Interviewer: The target, a DUF493 domain-containing protein from Campylobacteraceae, has a lone tryptophan, and it sits on a strand at the site facing our 90-residue minibinder.

The target sequence is: MATTCDLNKEPEISYPNFWEYKIILLQSKNAEAIARGIVGERQHKITPSKSSKEGKYKSYNLSVLVNSNQERLEIFSALRRVCKYVL

The binder starts as: SPEEAALLPVAKTYFETMMGLIKEGFPDPKNYSEEDIRKGKQRAQQLVEQLKEKMPSLKKYSTSELLKRVAKLLKKMGAKILLPFFKGIQ

Here is the predicted structure of the unmutated complex.
Amino acid sequence: MATTCDLNKEPEISYPNFWEYKIILLQSKNAEAIARGIVGERQHKITPSKSSKEGKYKSYNLSVLVNSNQERLEIFSALRRVCKYVL
Amino acid sequence: SPEEAALLPVAKTYFETMMGLIKEGFPDPKNYSEEDIRKGKQRAQQLVEQLKEKMPSLKKYSTSELLKRVAKLLKKMGAKILLPFFKGIQ
């Protein structure tokens, strides 16, 4: 079956959506407190992932229930201001 | 071009972040996993999406078109290590 479905180039993200960010913090930081401070009362889950090569940093998967592209990108910006890195 | 000028800061920001992550071992550039590729691409997409919100004149281009231009800028900057994050973009 040959289909050309490129007419709507919008992201295929449907909402609400549990969007997963990866955040990297100094190992001394309280990841749960930082995440809660950014996402507020939004439904979320944070789980540890990896440590950096020398153990200075830890990565976490942060899943957040978001309702729109605007909200998803606002959270991305807010996390960027607080975390060492965000993916 | 005006598009290239607007995307240069995006390319520089992306370069700085990804090189910092690689320095710390997130990811290992000798063997990018599928998740590594997806997350590296996700960051580039989100940066471009944010730029499109700030500059309505860029909304006439698809996110994929703008990502191809970011990849070209990164290549000019000598950042070939980052180009795998842009594979498969049409």

How do they meet?

Designer: Binder helix 2 runs past that tryptophan, Trp19, and along the target helix bearing Leu73 and Phe76. Binder helix 1 and the following loop cover the target's strands around Ile24, Tyr57 and Tyr85. All structures and binding outcomes here are computed estimates, and none has been measured. Each trial is compared with the baseline, the best design so far.

Interviewer: Does E16R, in binder helix 1, reduce affinity for the target?

Designer: No, predicted affinity seems steady, and the baseline stays. Neither glutamate nor arginine makes a lasting contact here. Elsewhere, binder Phe26 picks up target Ser59 and binder Thr63 meets target Glu10, with no evident benefit.

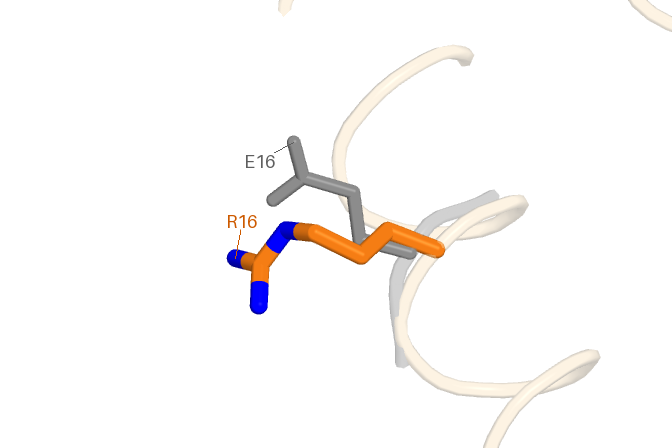
E16R, with no target residue near enough to draw; close-ups show old side chains in gray, new ones in orange and target residues in blue. These views use one predicted model apiece and draw its polar contacts as dashes; a bond that most other predictions lack is treated as absent in the text.

Interviewer: Is Q50N, in helix 2, deleterious to binding?

Designer: Yes, it is predicted to be deleterious. Binder Gln50 rests against target Leu73 and Phe76, and hydrogen-bonds to Ser77 and the Leu73 backbone. Asparagine loses Phe76 and that backbone bond, probably because it is one carbon shorter.

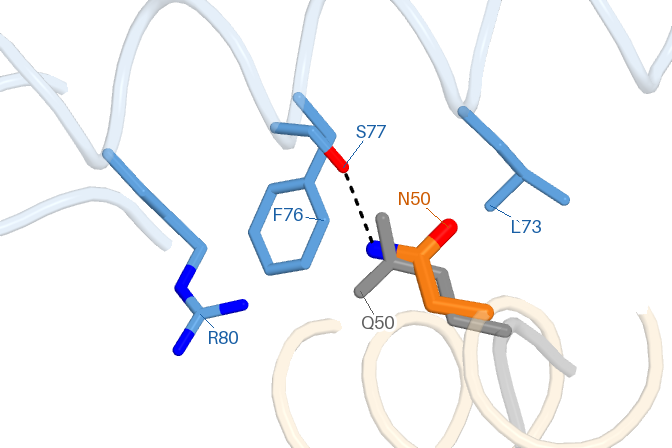
Q50N with target Leu73, Phe76, Ser77 and Arg80.

Interviewer: Is M18I in helix 1, with Q42N in helix 2, an upgrade or a downgrade?

Designer: A predicted downgrade. Binder residue 18 only grazes target Leu87 either way. Binder Asn42 still meets target Trp19 but loses glutamine's hydrogen bond to the Glu20 backbone, and binder Lys39 loses its bond there too. Shorter reach may be responsible, though the swaps are not separated.

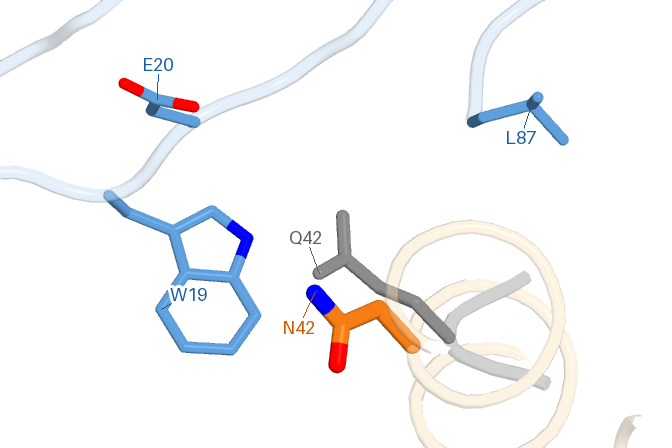
Q42N with target Trp19, Glu20 and Leu87.

Interviewer: Does M18V, with E49Y in helix 2, reduce affinity?

Designer: Yes, predicted affinity falls sharply, and the binder cannot be placed reliably. In the baseline, binder Glu49 forms a salt bridge with target Arg72 and leans on Leu73. Tyrosine lacks the charge for that bridge, but valine at 18, a poorer helix former than methionine, could also contribute.

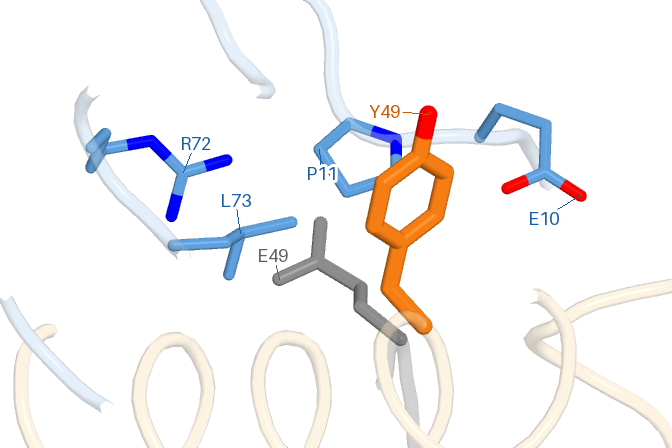
E49Y with target Glu10, Pro11, Arg72 and Leu73.

Interviewer: Is E49P on its own deleterious?

Designer: Yes, severely so in the prediction, again with no dependable binding position. Proline cannot pair with target Arg72 either, and it may distort helix 2 because it lacks a backbone amide hydrogen.

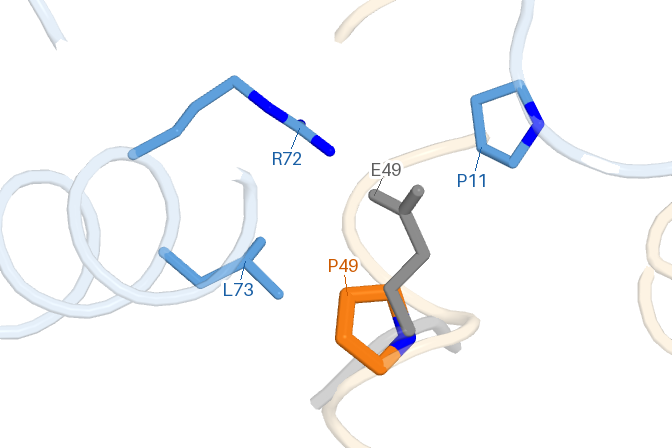
E49P overlaid on the baseline pose, with target Pro11, Arg72 and Leu73.

Interviewer: Is the helix 2 combination of R43F, Q46F and E53Q an upgrade or a downgrade?

Designer: A predicted upgrade, and it becomes the baseline. Binder Arg43 hydrogen-bonds to the target's Val86 backbone but sits near the similarly charged Arg80. Phe43 gives up that bond, removes the likely repulsion and adds target Phe76 to its contact with Leu87.

Binder Phe46 trades a hydrogen bond to target Trp19 for broader packing, adding Trp19, Tyr21, Arg72 and Leu87. Binder Gln53 settles against target Leu73, which Glu53 only brushes, while binder Gln50 loses hold of it. This trial alone cannot say which swap helps.

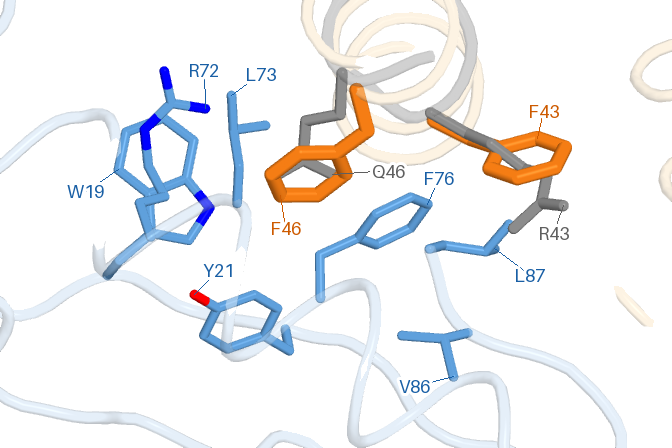
Q46F and R43F with target Trp19, Tyr21, Arg72, Leu73, Phe76, Val86 and Leu87.

Interviewer: Does L21F in helix 1, with K39Y and Q53L in helix 2, reduce affinity?

Designer: Yes, computed affinity drops steeply. Binder Phe21 keeps leucine's target partners, Ile24, Tyr85 and Leu87. Binder Tyr39 hydrogen-bonds to target Glu20 but loses lysine's salt bridge and backbone bond to it. Binder Leu53 scarcely reaches target Leu73, and binder Thr63 stops packing against target Glu10. The lost charge pair is a plausible cause, though any of the swaps could matter.

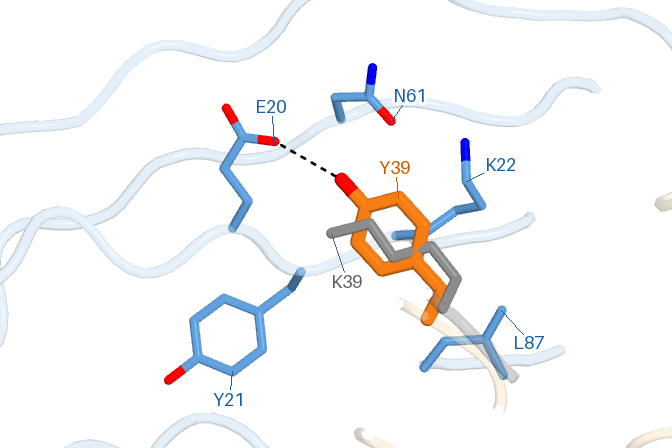
K39Y with target Glu20, Tyr21, Lys22, Asn61 and Leu87.

Interviewer: Is L21I deleterious together with F26S, in the loop after helix 1?

Designer: Yes, the predicted harm is large, and no trustworthy arrangement emerges. Binder Phe26 normally spreads across target Ile24, Tyr57, Ser59 and the stretch from Lys50 to Ser52. Serine is probably too small and polar to cover that patch, and isoleucine's branching may also disturb the fit at 21.

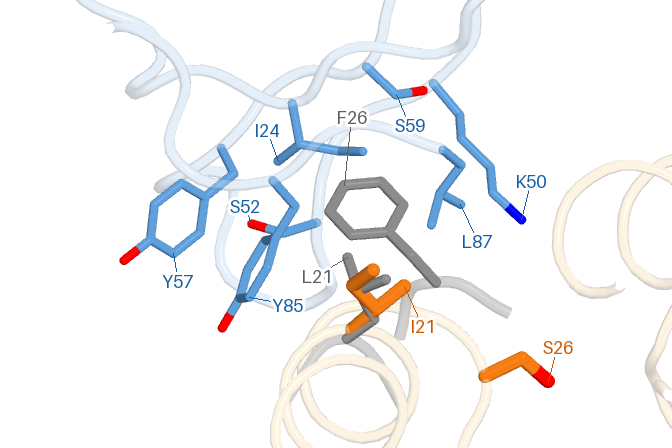
F26S and L21I overlaid on the baseline pose, with target residues including Ile24, Tyr57, Tyr85 and Leu87.

Interviewer: Is F26Q, with T63K in helix 4, an upgrade or a downgrade?

Designer: A large predicted downgrade, leaving the binder's placement uncertain. The loop again loses its aromatic ring, while the other swap removes a threonine that hydrogen-bonds to target Glu10. Either loss could count.

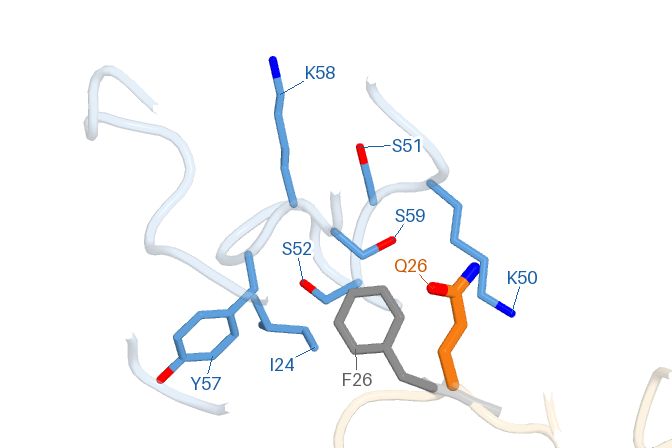
F26Q overlaid on the baseline pose, with target residues including Ile24, Lys50, Tyr57 and Ser59.

Interviewer: Does F43W reduce affinity?

Designer: Yes, modelled affinity decreases greatly. Tryptophan still touches target Phe76 and Leu87, but other contacts go: binder Glu35's salt bridge to target Lys22, binder Gln42's bond to the target's Glu20 backbone, and binder Phe46's packing against target Trp19. The bulkier ring may keep helix 2 from seating closely.

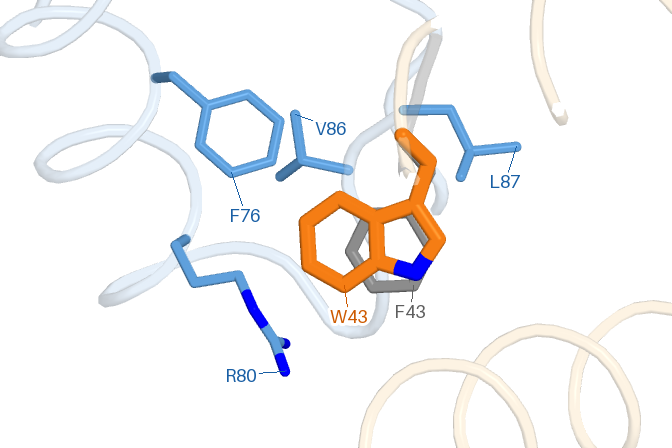
F43W with target Phe76, Arg80, Val86 and Leu87.

Interviewer: Is T13E with E16R, both in helix 1, deleterious?

Designer: No, the pair is predicted to be advantageous, and both join the baseline. Binder Thr13 hardly reaches target Arg80, whereas Glu13 forms a salt bridge with it. Binder residue 16, previously without a stable partner, now puts a like charge near Arg80. Since E16R alone is neutral in the starting design, the new bridge is the likelier source of the gain.

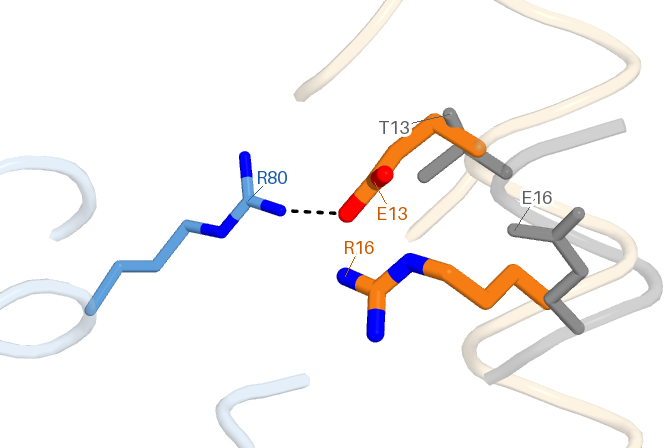
T13E and E16R with target Arg80.

Interviewer: Is Q50R an upgrade or a downgrade?

Designer: A downgrade, by prediction. Arginine gives up glutamine's contact with target Phe76 and its hydrogen bond to Ser77, and brings positive charge near Arg80. Taken with Q50N, this suggests that both glutamine's length and its neutrality suit the spot.

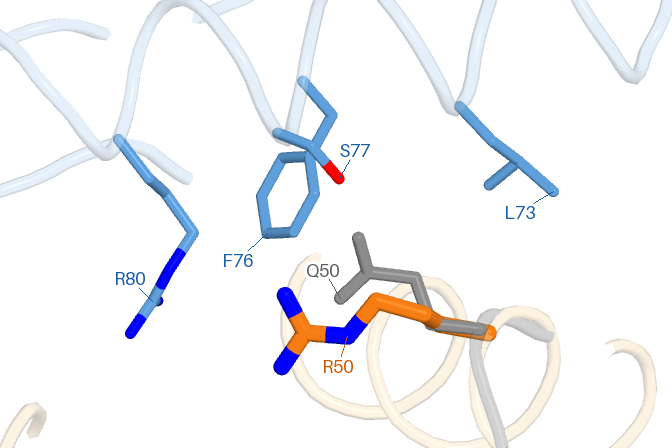
Q50R with target Leu73, Phe76, Ser77 and Arg80.

Interviewer: Does F46Q, which restores the starting residue, reduce affinity?

Designer: No, predicted affinity increases, and this becomes the baseline. Glutamine covers less of the target but keeps Leu73 and Phe76 and recovers the hydrogen bond to Trp19. Binder Gln50 also regains target Leu73. A well-placed polar bond seems worth more here than broad packing, so the earlier gain probably comes from R43F, E53Q or both.

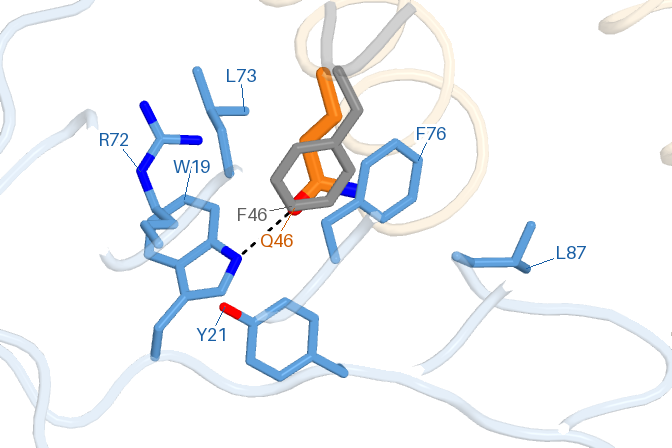
F46Q with target Trp19, Tyr21, Arg72, Leu73, Phe76 and Leu87.

Interviewer: Is F26H deleterious alongside S64Y and E65D in helix 4?

Designer: Yes, strongly deleterious in the model, and the binder shifts position. Binder His26 merely skims target Lys22 and Ser51, leaving the patch that phenylalanine covers. Binder positions 64 and 65 previously lack stable contacts; now Tyr64 lies against target Lys9, Glu10 and Pro11, and Asp65 grazes target Asp6.

Meanwhile, binder Glu24 loses its backbone bond with target Lys53, and binder Glu35 and Lys39 lose their interactions with target Lys22. Every variant replacing Phe26 fares far worse, which points to that ring, although none replaces it alone.

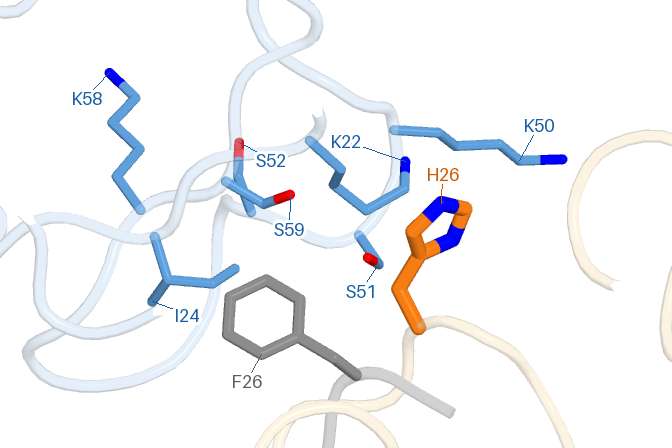
F26H with target residues including Lys22, Ile24, Ser51 and Ser59.

Interviewer: Is F43Y with T63N an upgrade or a downgrade?

Designer: Neither; the prediction is a sideways move, so the baseline stays. Binder Tyr43 keeps target Phe76 and Leu87, and binder Asn63 still bonds to target Glu10, now through backbone. Binder Gln50 slips off target Leu73. Position 43 appears to accommodate a single ring with or without a hydroxyl.

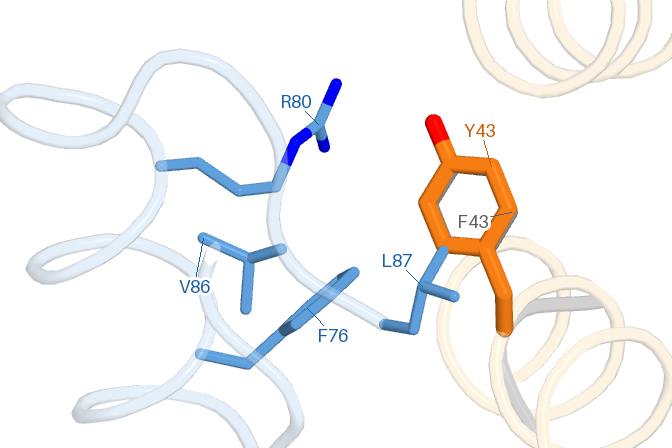
F43Y with target Phe76, Arg80, Val86 and Leu87.

Interviewer: Does P2K, at the start of helix 1, reduce affinity?

Designer: No, expected affinity is about the same, and the swap is not kept. Neither residue engages the target consistently, which probably explains the indifference.

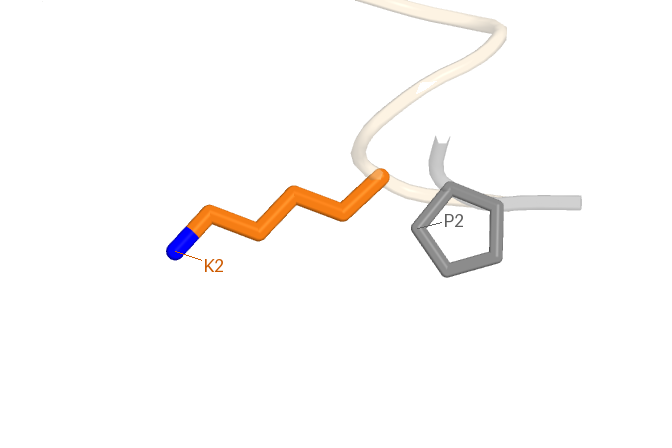
P2K, with no target residue near enough to draw.

Interviewer: Which design comes out best overall?

Designer: The one carrying T13E, E16R, R43F and E53Q, with position 46 back at glutamine. It is predicted to bind far better than the start, and its interface is modelled with confidence.

Its sequence is: SPEEAALLPVAKEYFRTMMGLIKEGFPDPKNYSEEDIRKGKQFAQQLVEQLKQKMPSLKKYSTSELLKRVAKLLKKMGAKILLPFFKGIQ

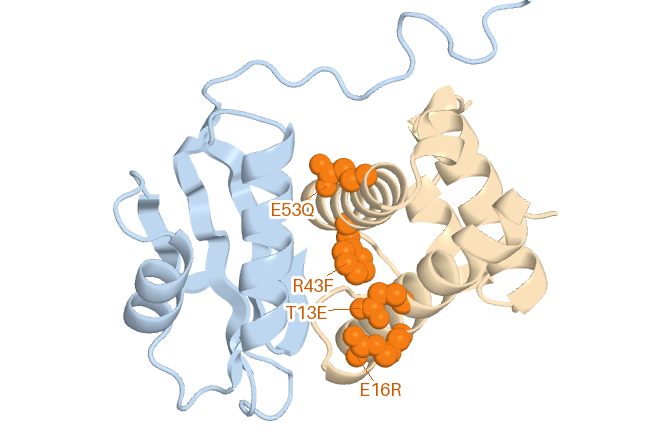
The whole final complex, with the target pale blue, the binder pale orange and side chains that differ from the start as orange spheres.

Interviewer: So what does this target want from a binder?

Designer: The predictions favor hydrophobic cover for the target's strands from binder Leu21 and Phe26, and a single aromatic ring at binder position 43 against target Phe76 and Leu87. Along helix 2 they favor glutamines: at 42, 46 and 50 to hydrogen-bond with the target's Glu20 backbone, Trp19 and Ser77 respectively, and at 53 to rest on its Leu73. Around these, binder Glu13, Glu35, Lys39 and Glu49 pair with target Arg80, Lys22, Glu20 and Arg72.

Single swaps argue against tryptophan at 43, phenylalanine at 46, proline at 49, and asparagine or arginine at 50. Combined swaps, less conclusively, warn against a polar replacement for Phe26, a shorter side chain at 42, and removing the charge at 39 or 49.